User: How can a nanobody grip a mostly helical surface where greasy side chains, which favor burial, sit among polar and charged ones that need partners if they give up water? The target is a TfoX C-terminal domain-containing protein from Deinococcus, possibly just one domain of it.

Target sequence: MSVPDSASVALLLNLGDKSARMLSSVGIHTVGELRAVGPVEAYQRLQVMGERPSLTLLWAMVAGLRGEHWNTLGHKEKLSLQRQLTTE

Starting nanobody: QVKLQQSGGGLVQPGGSLRLSCAASESIRRSAFMGWYRQAPGNQRELVATILGRGLILYADSVKGRFTISRDNAKNTVYLQMNNLEPGDTAVYYCNLKILDEGGGTEDYWGQGTQVTVSS

Structure prediction before any mutation:
Amino acid sequence: MSVPDSASVALLLNLGDKSARMLSSVGIHTVGELRAVGPVEAYQRLQVMGERPSLTLLWAMVAGLRGEHWNTLGHKEKLSLQRQLTTE
Amino acid sequence: QVKLQQSGGGLVQPGGSLRLSCAASESIRRSAFMGWYRQAPGNQRELVATILGRGLILYADSVKGRFTISRDNAKNTVYLQMNNLEPGDTAVYYCNLKILDEGGGTEDYWGQGTQVTVSS
């Protein structure tokens, strides 16, 4: 909601210290950096670094940037996000 | 069973250039990441550059602006152009292929390794 872009990603709704440490390993420290990279690319960076991120983390980042809890994402949107992870 | 065959590498003076190649033994029909990692003596293997989905590229900070990764899908080959090489770039360079599965995981394949030595 009112989390500024300069804030640590740990302060974003749905994220915490564990998520922030993983994102830090791929150069993402602030909410603004996460917004600029985007949740799909951030997730793929974690996969490349061997972190094995859960799909719940992907939902958490997408919804968190909107100020919404991750469980509000609909089935169609989840499918769209998953397609972005696995194709061209 | 996918195999990765690397070529290139060698000894070069500081400021020099090298180009590494890595060819996959077969066409990859699933979504996959191809990239390069390196390991210097006494250090852990680290990411150098990788091509993510939809052609997005990630570089390690230490090589940005000096190294360029590219891919030829018709040849199932990834390249690493290394310019302005420094002694700190000395390492064994490994090609990596990560094949994505439907559950969000990856299956990793590694090339045999290619020595790059930057020495005056």

Reply: It has to match both shape and chemistry, mainly through its three binding loops, CDR1, CDR2 and CDR3. The structures here are computed and every binding effect is a prediction, not a measurement. Each trial is compared with the parent sequence, meaning the best design so far. Mutations are always in the binder, and numbering runs sequentially along each chain.

User: Is the L52T and L58D variant an improvement over the parent sequence?

Reply: No, it's predicted to be on par, so neither mutation is kept. Two CDR2 leucines give way to a small polar side chain and an acidic one. Neither parent nor variant settles into a reliable position on the target, so there are no contacts to compare.

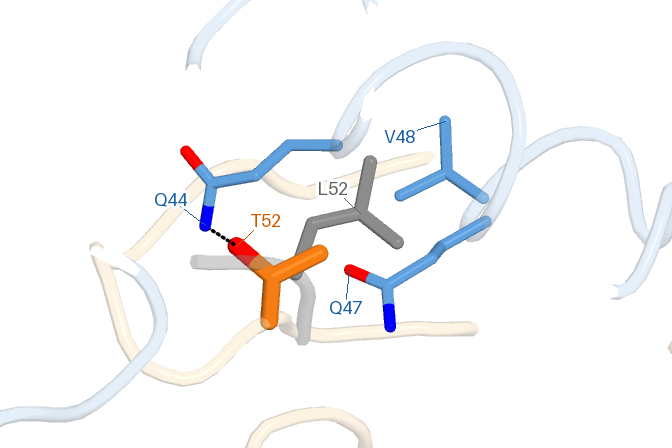
L52T near target Q44, Q47 and V48, with the old binder laid onto the new pose, the old side chain gray, the new one orange and target residues blue. The close-ups each come from a single predicted structure, whose polar contacts are dashed; only those that persist from model to model count as bonds in the text.

User: Tag the variant with L58R alone as better, worse or a tie.

Reply: Worse, by prediction. This CDR2 position trades a hydrophobic side chain for a long, positively charged one. The binder's placement remains uncertain, so contacts cannot explain the decline.

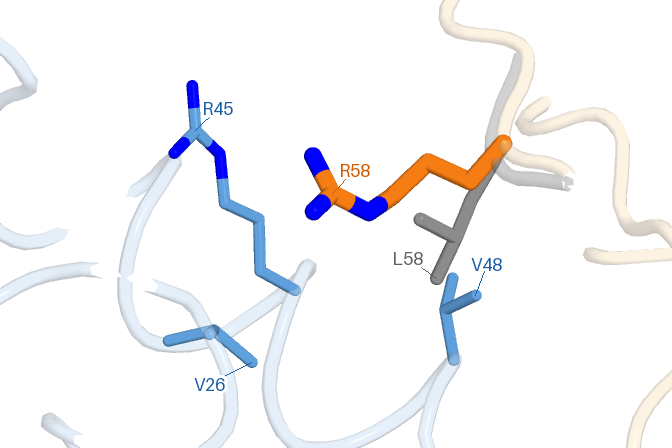
L58R with target V26, R45 and V48, the old binder laid onto the new pose.

User: Is the effect of G53A, L100H and G104N on affinity positive, negative or null?

Reply: Negative, as modeled. Glycines in CDR2 and CDR3 acquire side chains, and a CDR3 leucine becomes a more polar histidine. No trustworthy pose emerges, and the three effects cannot be separated.

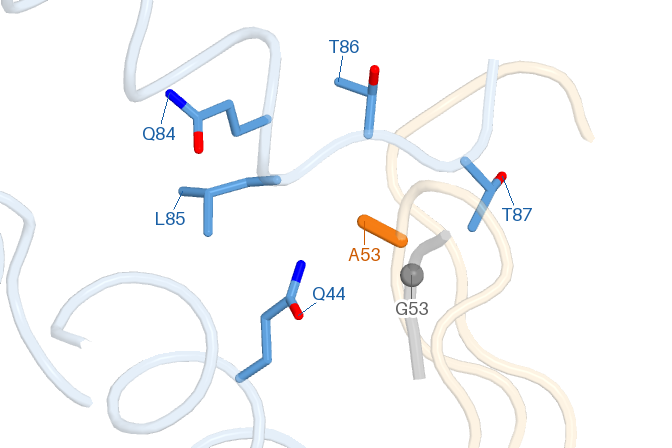
G53A with target Q44, Q84, L85, T86 and T87.

User: Does pairing R54Y with L58N help or hurt?

Reply: It hurts predicted binding. CDR2 exchanges a positive charge for an aromatic ring, and a leucine for a polar amide. With no dependable complex before or after, the cause stays open.

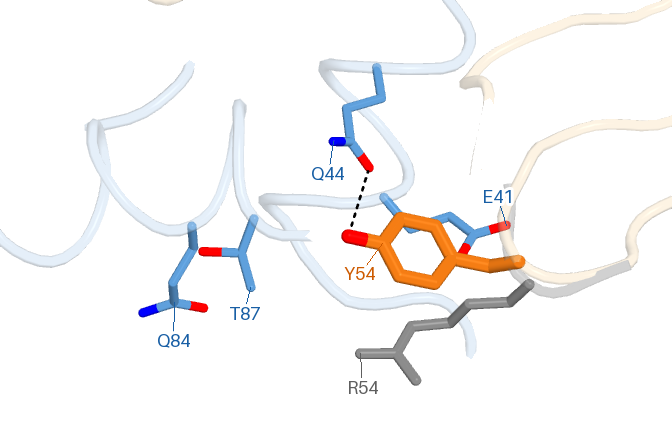
R54Y with target E41, Q44, Q84 and T87, the old binder overlaid on the new pose.

User: Suppose L58H goes in. What happens to binding?

Reply: Binding is expected to decrease, so the starting nanobody remains the parent sequence. Histidine puts a polar ring in place of leucine's branched hydrocarbon, but the docking is too uncertain to say what either touches.

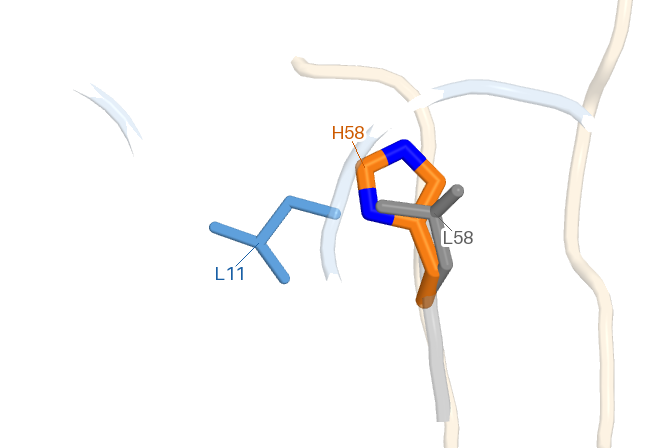
L58H with target L11, the old binder overlaid on the new pose.

User: Do S31P and G104A together improve on the parent sequence?

Reply: Yes, they are a predicted improvement, and both carry forward. A credible pose now appears. In CDR1, P31 rests against target T86. In CDR3, A104 packs against target Y43 and L55, while its backbone hydrogen bonds to target Q47.

Proline restricts the backbone, and alanine is less flexible than glycine and adds a methyl group to bury. Both may help the loops hold a binding shape, though this trial cannot divide the credit.

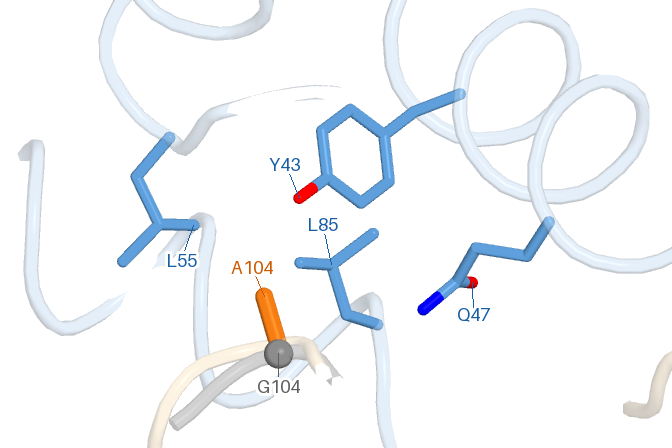
G104A with target Y43, Q47, L55 and L85.

User: How would you tag G53T: better, worse or tie?

Reply: Better, by a large predicted margin, and it joins the parent sequence. G53 in CDR2 only grazes target T87 and E88, whereas T53 hydrogen bonds to target Q44. Binder F33 also gains packing against target Q47, although the backbone of binder A32 loses its hydrogen bond to target E88. Threonine plausibly supplies a partner for the glutamine amide while its branched side chain steadies the loop.

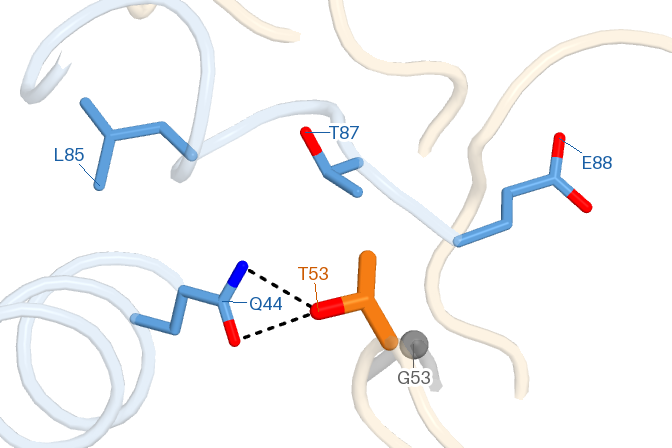
G53T with target Q44, L85, T87 and E88.

User: Is the combined effect of P31F and L100V positive, negative or null?

Reply: Strongly negative in the prediction. In the parent, P31 lies against target T86 and E88, and L100 in CDR3 also meets T86. With a bulky ring at 31 and a shorter side chain at 100, the binder no longer has a convincing pose. Either mutation could spoil the fit around that threonine.

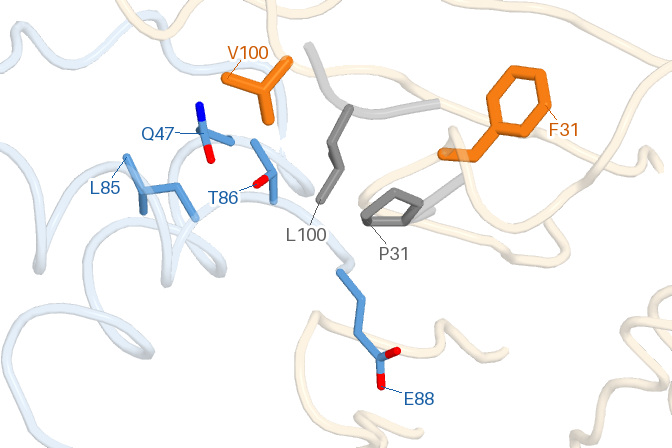
L100V and P31F with target Q47, L85, T86 and E88.

User: Does P31R help or hurt?

Reply: It hurts badly, according to the modeling. R31 still touches target T86 and E88, but forms no salt bridge with the glutamate, and binder R54 loses its packing against target T87. Since position 31 keeps the same neighbors, proline's value may lie in its compact shape and its restraint of the loop.

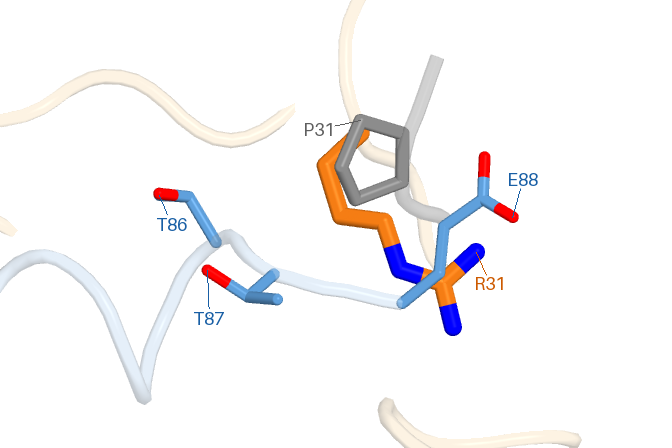
P31R with target T86, T87 and E88.

User: What happens to binding if F33Y is introduced?

Reply: Predicted binding stays about where it is, and the parent keeps F33. Either CDR1 ring packs against target Q44, Q47 and V48, and tyrosine adds hydrogen bonds to both glutamines. Those bonds may only repay the cost of taking the polar groups out of water.

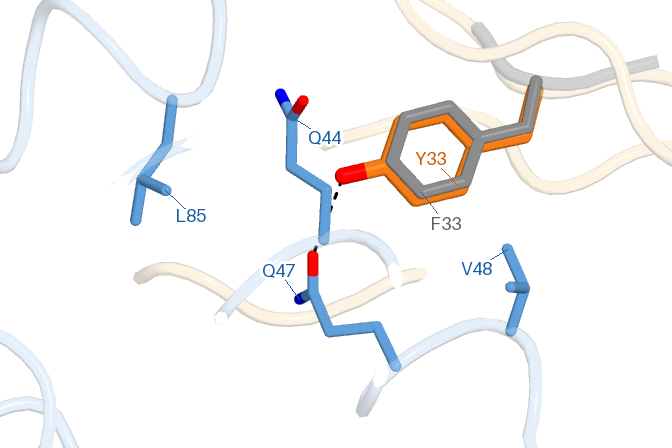
F33Y with target Q44, Q47, V48 and L85.

User: Is P31N an improvement over the parent sequence?

Reply: No, it's predicted to be a long step backward. N31 keeps contact with target T86 and hydrogen bonds to the backbone of T87, but gives up proline's packing against E88. Elsewhere, binder L52 comes off target V48, binder R54 comes off target T87, and the backbone of binder E102 loses its hydrogen bond to target Q82. Losses in the other loops suggest that proline helps seat the whole binder.

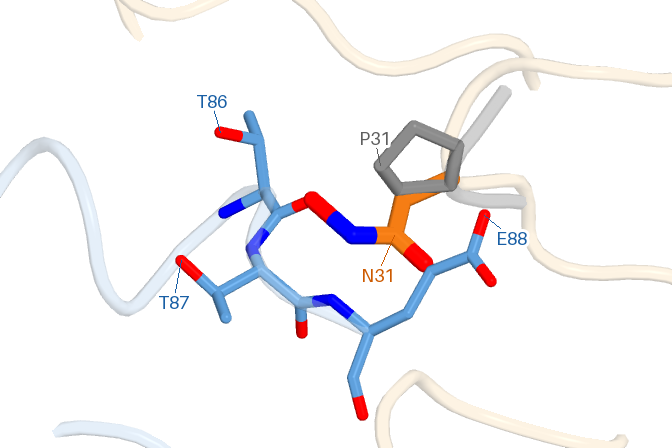
P31N with target T86, T87 and E88.

User: Tag the combination of F33W, L100I and G103L: better, worse or tie.

Reply: Much worse, as computed. In the parent, F33 covers target Q44, Q47 and V48, L100 meets target T86, and G103 in CDR3 just brushes target Q82. The variant cannot be placed reliably. A larger ring, altered branching or the loss of a flexible glycine could each be responsible.

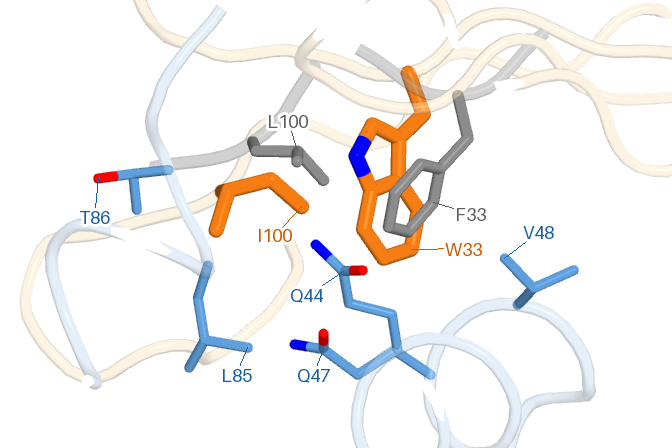
F33W and L100I with target Q44, Q47, V48, L85 and T86.

User: Taken together, are F33Y, G55D and L56R positive, negative or null for affinity?

Reply: Positive, by prediction, and all three enter the parent sequence. Y33 retains the ring's packing and hydrogen bonds to target Q47. In CDR2, position 55 has no stable target contact before or after, while R56 keeps leucine's packing against target E41 and adds a salt bridge to it. Binder R54 also gains a hydrogen bond to the backbone of target Q84.

Because F33Y alone ties, the new charge pair is an appealing explanation, but no trial isolates L56R.

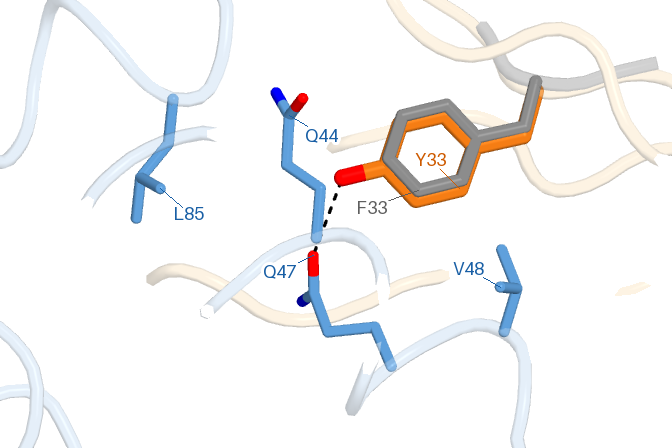
F33Y with target Q44, Q47, V48 and L85.

User: Do L52Y and L100S help or hurt?

Reply: They are predicted to hurt greatly. The parent's L52 sits against target Q44 and V48, and its L100 against target T86, whereas the variant has no well-defined pose. Tyrosine may crowd the first spot, or serine may leave the second underfilled.

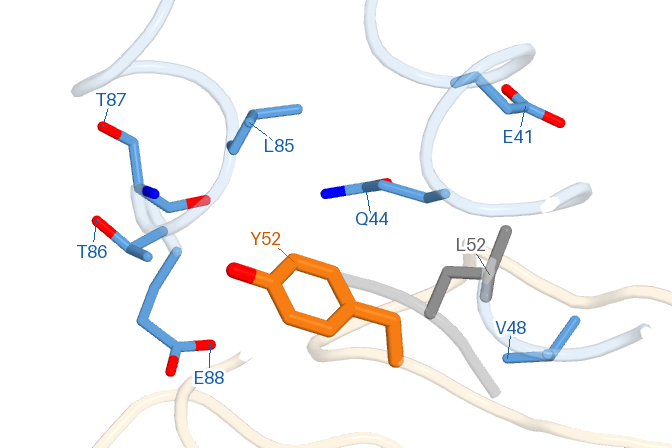
L52Y laid onto the earlier design's pose, with target residues including E41, Q44 and V48.

User: Say Y33S and L58G go in together. What happens to binding?

Reply: Modeled binding falls sharply. Serine removes the ring that covers target Q44, Q47 and V48, and glycine removes the side chain that leans on target R45. The placement becomes uncertain, probably because so much packing surface is gone, though each mutation's share is unknown.

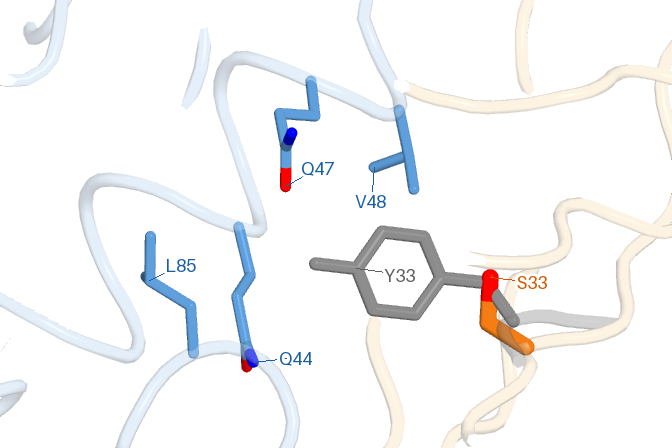
Y33S laid onto the earlier design's pose, with target Q44, Q47, V48 and L85.

User: Is Y33W with G103F an improvement over the parent sequence?

Reply: No, it's a large predicted step backward. W33 keeps tyrosine's packing partners and reaches target L85, but loses the hydrogen bond to Q47. F103 finds no lasting contact, where glycine skims target Q82.

The pose shifts, parting binder P31 from target E88 and breaking the hydrogen bonds from binder T53 and R54 to target Q44 and Q84, respectively. Binder K98 and T106 gain contacts with target Q47, but binder R56 ends up near the like charge of target R45. Added bulk at either position may push the interface out of register.

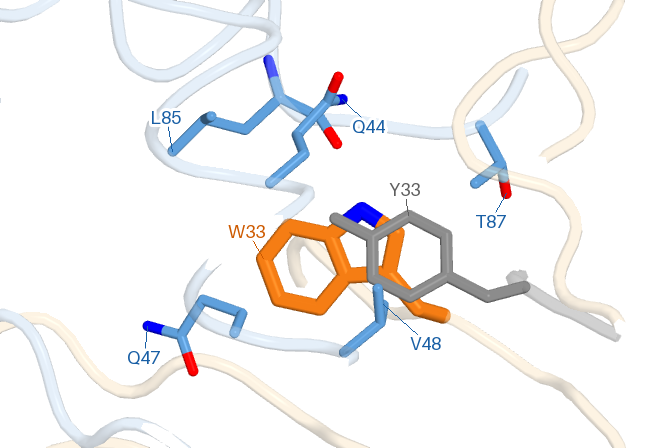
Y33W with target Q44, Q47, V48, L85 and T87.

User: Which design is best overall?

Reply: The one carrying S31P, F33Y, G53T, G55D, L56R and G104A. It is predicted to bind far better than the start, with a confidently modeled interface.

Final sequence: QVKLQQSGGGLVQPGGSLRLSCAASESIRRPAYMGWYRQAPGNQRELVATILTRDRILYADSVKGRFTISRDNAKNTVYLQMNNLEPGDTAVYYCNLKILDEGAGTEDYWGQGTQVTVSS

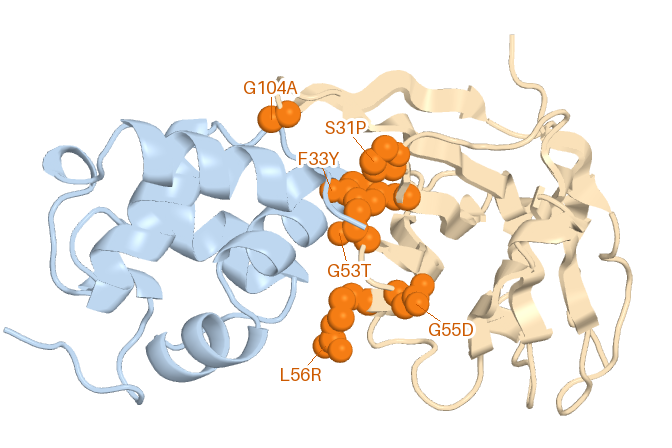
The whole final complex, with the target pale blue, the binder pale orange and side chains that differ from the start as orange spheres.

User: What does this target want from a binder?

Reply: The predictions favor covering target V48 and its neighboring glutamines with phenylalanine or tyrosine at binder position 33. Binder T50, L52 and K98 also surround that valine, while framework Y37 hydrogen bonds to its backbone and framework L47 meets target M49.

Around this center, they favor compact residues: proline at 31 against target T86 and E88, threonine at 53 bonding to target Q44, and alanine at 104 against target Y43 and L55. Arginine at 56 complements target E41, though it and A104 are only assessed alongside other mutations. Leucines at 58 and 100 supply packing against target R45 and T86.

They argue against replacing binder P31 or putting arginine or histidine at 58. With less certainty, because the mutations come in groups, they also disfavor tryptophan or serine at 33, bulky residues at 52 or 103, and substitutes for leucine at 100. An added contact is not expected to pay if it unseats the surrounding loops.